The starting design is a 69-residue minibinder that lays its strands against a largely strand-built patch of pyridoxamine 5'-phosphate oxidase from Amycolatopsis. All structures here are models, and every verdict on binding is computed from them rather than measured.

Target: MGGSRAESLSHGECLRLLGRAGVGRVVYTKHAMPAIDLVAYTMREGAVIIRSPGDSELPAAVRNAVVAFQADRLSADLADGWTVSVVGHATEISDRTEVTELAALPELSAPPPWATSGADRFLKITVKLASGTRMGDGR

Starting design: GYKEEDIESVDVQPKPDDILIVTLKFKDGSSTFFPLLNEKEELKKNIKEAKKRGFPKVAKAIEEVLKKL

Co-folded model of the target and the binder:
Amino acid sequence: MGGSRAESLSHGECLRLLGRAGVGRVVYTKHAMPAIDLVAYTMREGAVIIRSPGDSELPAAVRNAVVAFQADRLSADLADGWTVSVVGHATEISDRTEVTELAALPELSAPPPWATSGADRFLKITVKLASGTRMGDGR
Amino acid sequence: GYKEEDIESVDVQPKPDDILIVTLKFKDGSSTFFPLLNEKEELKKNIKEAKKRGFPKVAKAIEEVLKKL
Repeated sequence: MGGSRAESLSHGECLRLLGRAGVGRVVYTKHAMPAIDLVAYTMREGAVIIRSPGDSELPAAVRNAVVAFQADRLSADLADGWTVSVVGHATEISDRTEVTELAALPELSAPPPWATSGADRFLKITVKLASGTRMGDGR
Repeated sequence: GYKEEDIESVDVQPKPDDILIVTLKFKDGSSTFFPLLNEKEELKKNIKEAKKRGFPKVAKAIEEVLKKL
């Protein structure tokens, strides 16, 4: 008898699982249609903190906006792991001391391989909706 | 990207905290979504942009939400 079937996750479980991964996707509105960017992230005080590449339209697009964010950690056969989606309000972190501290975090210190030139910017998603699914033992 | 002719329907779901979930269902059976701030000026901006970009189903769906604000 194998592991458990897929199960829905509570808000708190979603936020805790997000803390275990460092790359996700932001879904936002660009020209009244969905756009999706792959981003590095970390969790801080229940919020998603995103490093946005310097050449990305993301920071300007999400000023005073609502965005979705999704991350996962799944085995190749999809039998074990988890996926979490959140929706919330996005703001840009512009305080210089805070930006410097975020840029130095190991989980955010290296830009993703697809990033290009320019100083990266940091975004905060204040989570309002969270949902997720855990498969197997979902560590 | 997607084209208007590929869209079967657009659904809108208001949520707490001024969140609107817009779901696009496509004729091939797939779907996608994006969230919006459910606030008059933001909805007006997205209606105008949807019309400009050739997505009248999206514009109409958002207009129905705006009427209720």

The binder's third strand runs through the middle of the interface. Its F34 rests on target T29, A32, M33 and P34, while its P35 makes a backbone hydrogen bond to target T29 and covers V66, V67, A68 and V87. The second strand adds nonpolar contacts through I19, I21 and L24. From the binder's first helix, E49 and R53 hydrogen-bond to H31 in a target loop. Each trial modifies the template, meaning the best design so far.

The first trial makes F34->R and L37->R in the third strand, and is predicted to be severely damaging. In the template, F34 covers the target surface around M33 and P34, and L37 lies on target V66. The variant has no reliable modeled placement. Two positive charges probably suit this mostly nonpolar surface poorly, though neither substitution can be blamed alone.

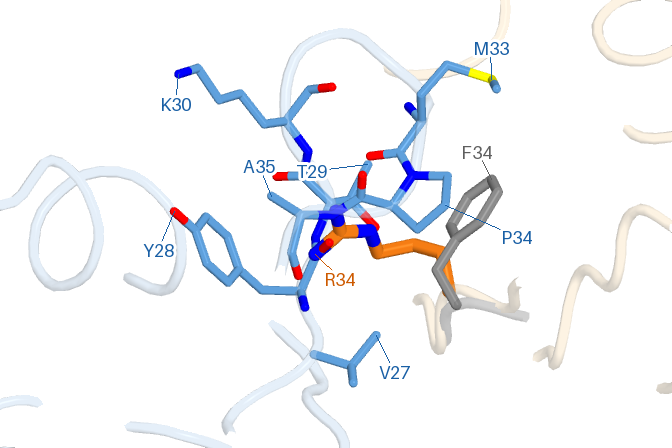
F34->R overlaid on the template's pose near target T29, M33 and P34, with the old side chain gray, the new one orange and target residues blue. Dashes in these pictures mark polar contacts in a single prediction; the description keeps to bonds found in a majority of the models.

D17->T, in a binder loop, is predicted to be damaging. Aspartate packs against target K128 and makes a backbone hydrogen bond to target H89. Threonine only grazes K128 and L129, and binder D18 now bonds to H89. Losing the contact with the lysine may be the main cost.

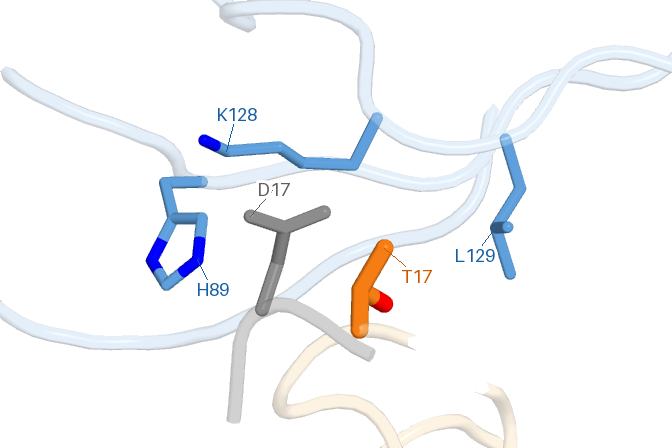
D17->T beside target H89, K128 and L129.

Pairing I19->A in the second strand with E49->Q in the first helix is predicted to be highly damaging. Binder I19 spans target V66, V87, K128 and L129, and E49 bonds to target H31. Alanine would leave a hollow and glutamine removes a charge, but the variant gives no trustworthy pose in which to examine either effect.

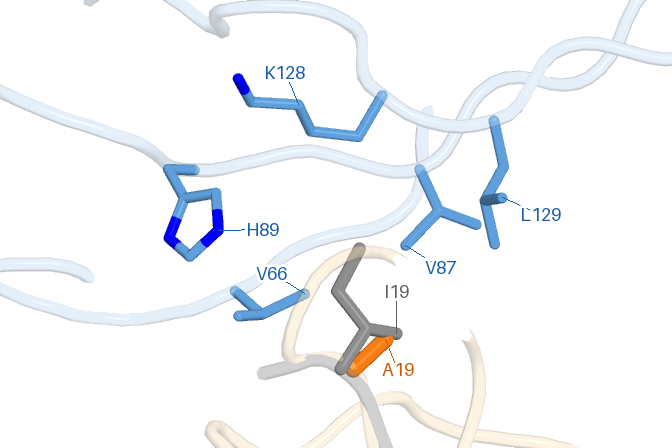
I19->A overlaid on the template's pose, among target V66, V87, K128 and L129.

The loop substitution F55->E is also predicted to be severely damaging. The phenylalanine leans on target M33, and with glutamate there the binder's placement becomes uncertain. Methionine pairs well with aromatic rings, so a carboxylate is probably a poor replacement.

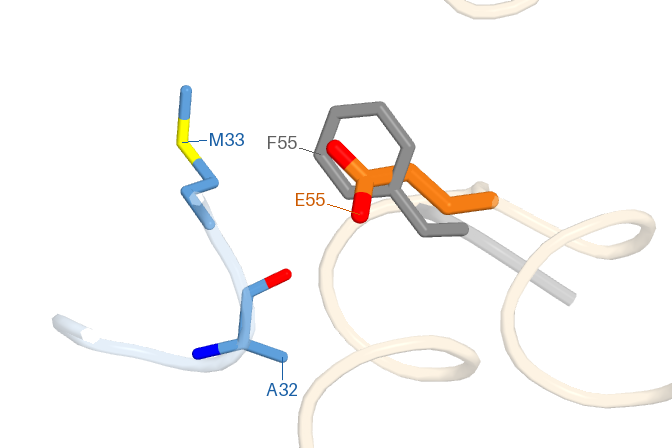
F55->E next to target A32 and M33.

The next trial combines N46->D and E49->L in the first helix, with a damaging predicted effect. Binder position 46 loses its faint contact with target T29 and A32. Leucine still lies against target H31 and A32, but its side chain cannot hydrogen-bond. Binder F34 also leaves A32, and binder P35 loses its backbone bond to T29, so the cost may come from an unsettled third strand.

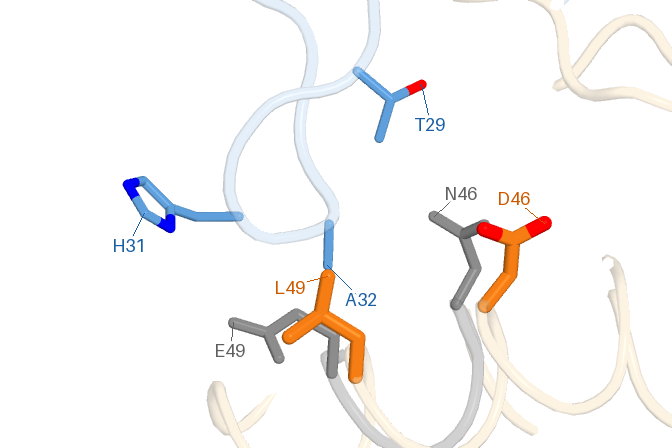
N46->D and E49->L with target T29, H31 and A32.

R53->Y, farther along that helix, is predicted to be advantageous and enters the template. Arginine both packs against target H31 and hydrogen-bonds to it, whereas tyrosine keeps only the packing. Binder E49 loses its bond and close contact with H31 too, and binder F34 comes off target A32. The shrinking contacts do not explain the gain, although an aromatic ring may be a better partner for the histidine than a flexible, charged chain.

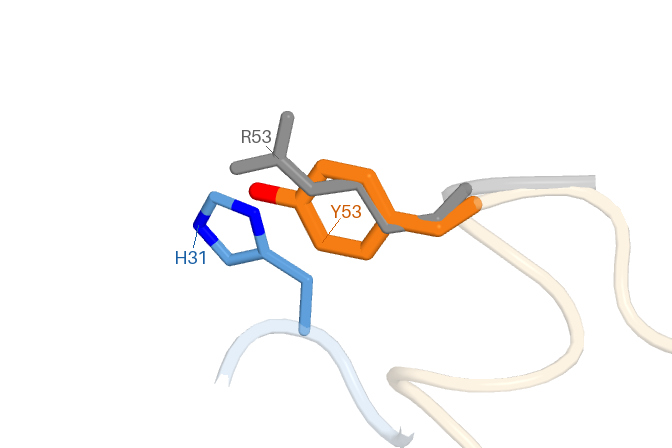
R53->Y beside target H31.

Together, F34->H in the third strand and N46->Q in the first helix are predicted to be advantageous, and both are carried forward. Histidine preserves the ring's packing against target T29, M33 and P34 and adds a hydrogen bond to T29. Binder Y2 gains a bond to the backbone of target P34. Glutamine, like asparagine, only brushes target T29 and A32. A polar ring plausibly suits a site that mixes a hydroxyl with nonpolar groups, but this trial cannot divide the credit.

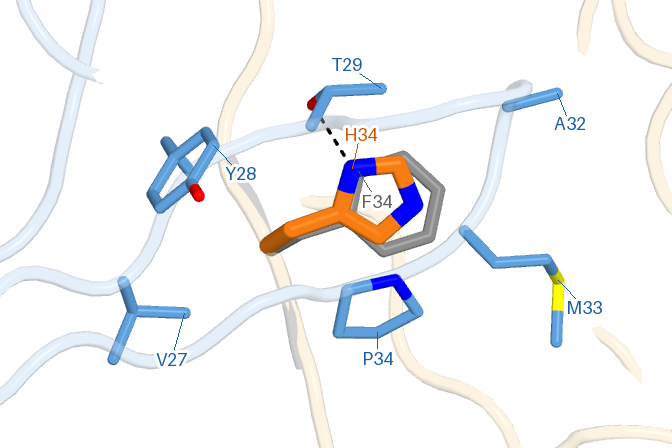
F34->H among target T29, A32, M33 and P34.

On this template, L24->V in the second strand with F33->W in the third is predicted to be damaging. The shorter valine keeps target M33 but no longer reaches P34, while tryptophan extends from target A68 to V87. Binder F26 picks up M33, but the third strand suffers: its H34 leaves M33, and its P35 and L36 lose their backbone bond and packing, respectively, with target T29. That loosening may outweigh the new contacts.

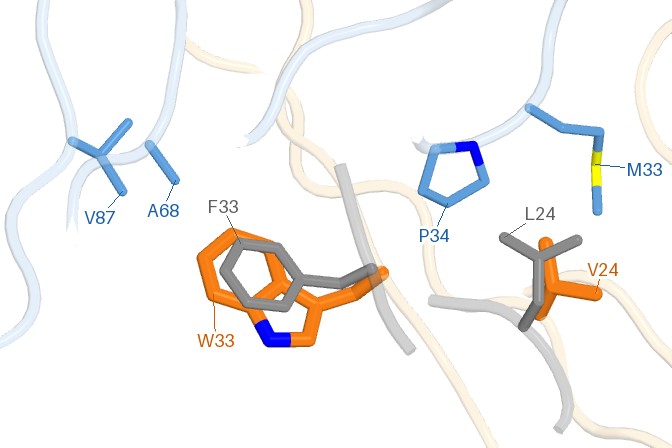
L24->V and F33->W with target M33, P34, A68 and V87.

F33->W alone is predicted to be tolerated, leaving the template unchanged. Tryptophan again adds target V87 to its contact with A68. Binder H34 loses its contact with target M33 and its bond to target T29, which bonds to binder Q46 instead. The comparison points to L24->V as the liability in the previous trial, at least alongside tryptophan.

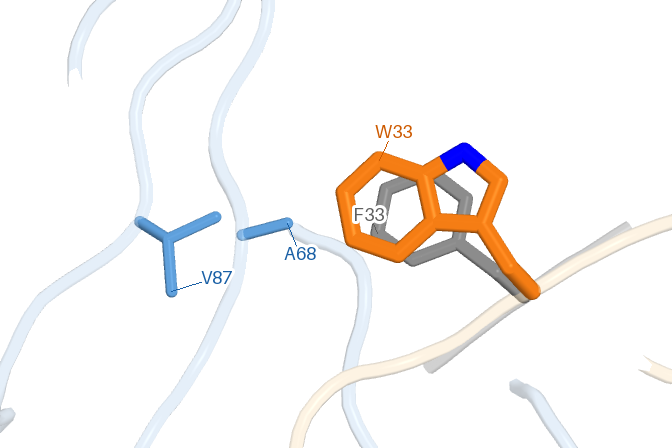
F33->W against target A68 and V87.

Combining the loop substitution D17->H with F33->W is predicted to be neutral, and neither is kept. The changes around the tryptophan recur. Binder H17 lacks the backbone bond to target H89 but still rests on target K128, although binder I19 loses that lysine. Set beside D17->T, this suggests that packing from position 17 matters more than its charge or hydrogen bond.

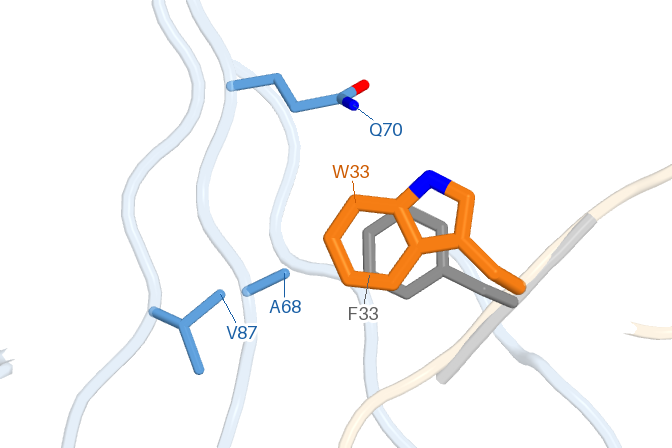
F33->W near target A68, Q70 and V87.

K3->R, in a loop near the binder's N-terminus, is predicted to be tolerated and is not adopted. The charge is conserved, and neither side chain makes lasting contact with the target.

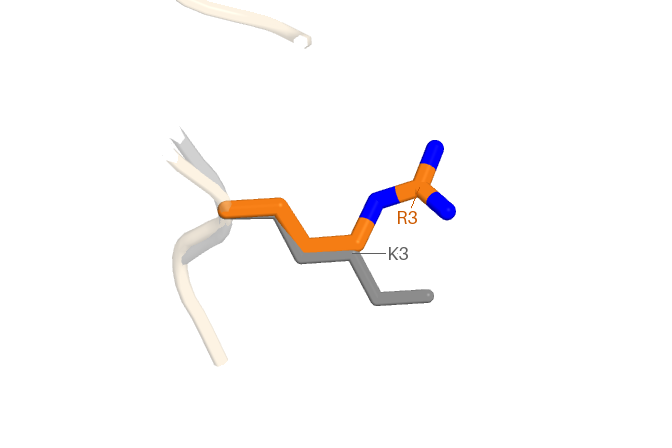
K3->R, with no target residue close enough to draw.

In the second helix, I62->L is predicted to make no real difference, so the template stands. One nonpolar side chain replaces its isomer, and neither consistently engages the target.

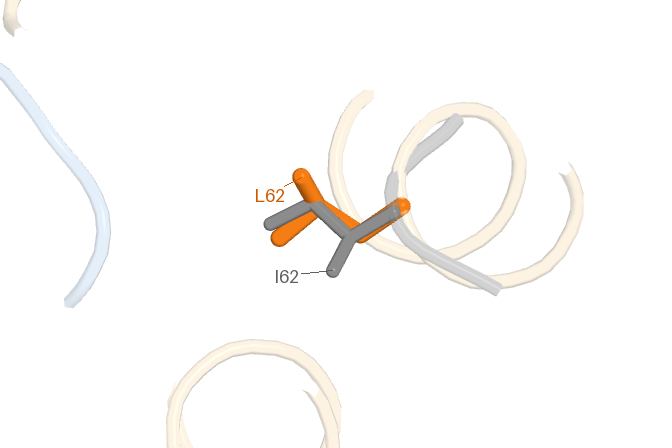
I62->L, with no target residue in view.

Q46->R with E49->D, both in the first helix, is predicted to be strongly damaging. In the template, binder Q46 only skims target T29 and A32, and binder E49 skims target H31 and A32. Such light contacts do not explain so large a loss, and the variant cannot be placed with confidence. Added bulk or rearranged charge beside the target loop is a possible cause.

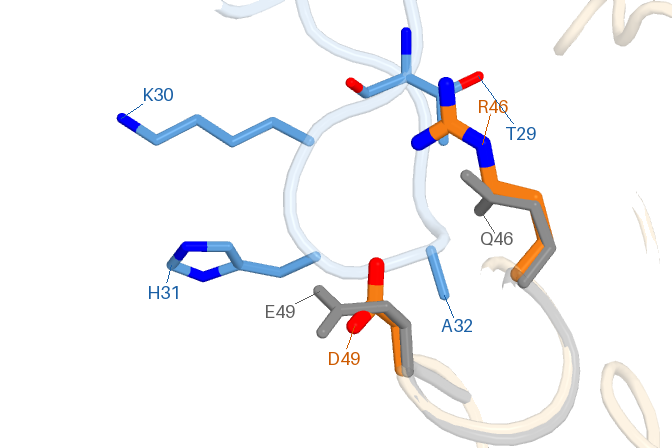
Q46->R and E49->D overlaid on the template's pose by target T29, K30, H31 and A32.

D11->E, in the first strand, is predicted to be tolerated but is not retained. The acidic side chain grows by one methylene and still finds no regular partner on the target.

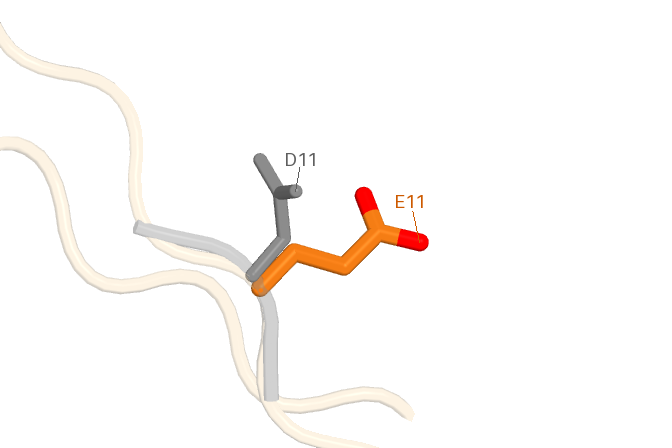
D11->E, with no target residue near enough to show.

For K15->M in the first strand with D17->H in the adjoining loop, the prediction is neutral, and the template stays. Methionine lies on target L129 as lysine does, suggesting that this contact relies on the nonpolar length of the side chain. Histidine again keeps target K128 without the bond to H89, and binder I19 again parts from K128.

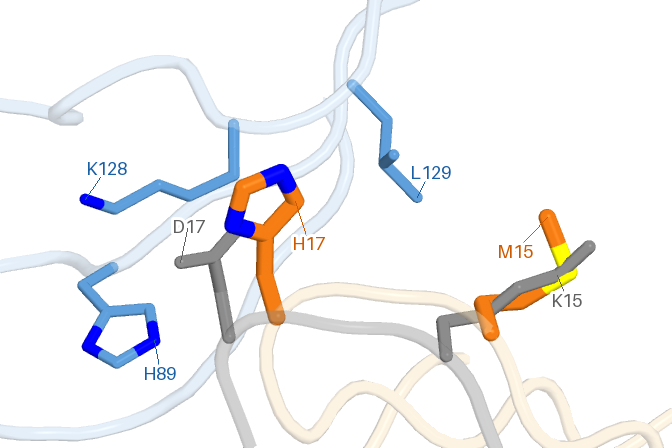
K15->M and D17->H with target H89, K128 and L129.

L37->M in the third strand plus A50->I in the first helix is predicted to be very damaging. Binder L37 sits on target V66, and binder A50 just reaches target A32. No dependable pose emerges for the variant. A branched isoleucine might crowd the target loop, or methionine might fit V66 less well, and the trial cannot separate the two.

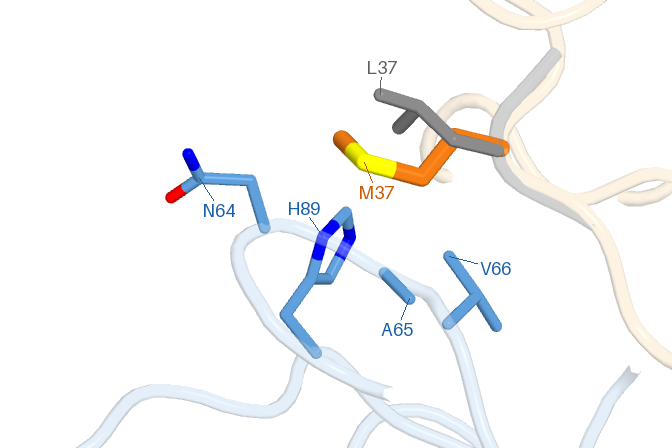
L37->M overlaid on the template's pose near target N64, A65, V66 and H89.

On its own, L37->E is predicted to be damaging. Glutamate keeps the contact with target V66 and adds a hydrogen bond to target H89. Elsewhere, binder F26 gains target M33, but binder Y2 loses its packing against M33 and P34 and its bond to the P34 backbone. The new bond apparently does not repay those losses or the cost of putting a charge against valine.

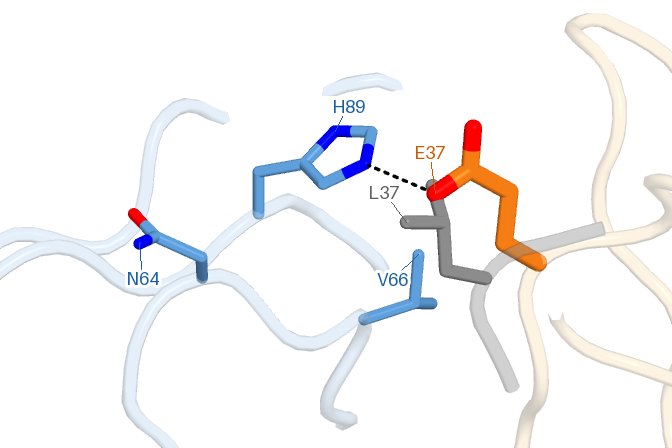
L37->E beside target N64, V66 and H89.

The best design overall carries R53->Y, F34->H and N46->Q, and is predicted to bind far better than the starting design, with a confidently modeled interface.

Final design: GYKEEDIESVDVQPKPDDILIVTLKFKDGSSTFHPLLNEKEELKKQIKEAKKYGFPKVAKAIEEVLKKL

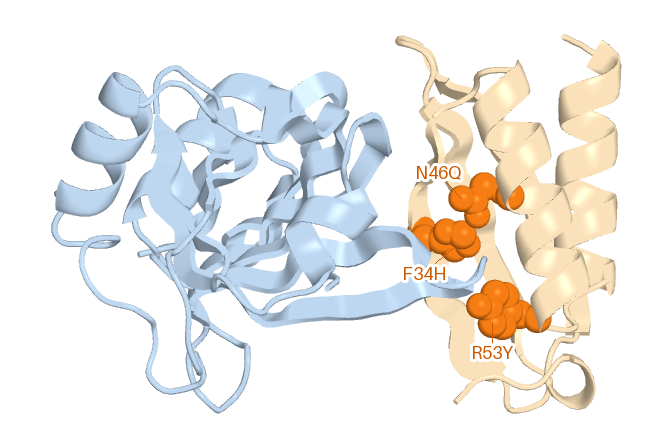
The final complex, with the target pale blue, the binder pale orange and side chains that differ from the start as orange spheres.

Against this target, the predictions favor covering two nonpolar patches. Binder I19, I21, F33, P35 and L37 cover the one formed by target V66, A68 and V87, while binder Y2, L24, T32, H34 and F55 surround target M33 and P34. The third strand is best kept close to target T29, with the backbone bond from binder P35 intact. The favored binder has histidine at 34, tested together with glutamine at 46, and tyrosine at 53 against target H31. Its position 17 can be aspartate or histidine, both of which reach target K128, and its position 33 accepts phenylalanine or tryptophan.

The predictions disfavor glutamate at binder positions 37 and 55 and threonine at 17. With less certainty, because the substitutions come in pairs, they also argue against arginines in the third strand, smaller side chains at 19 and 24, and new charge at 46 or extra bulk at 50 beside the target loop.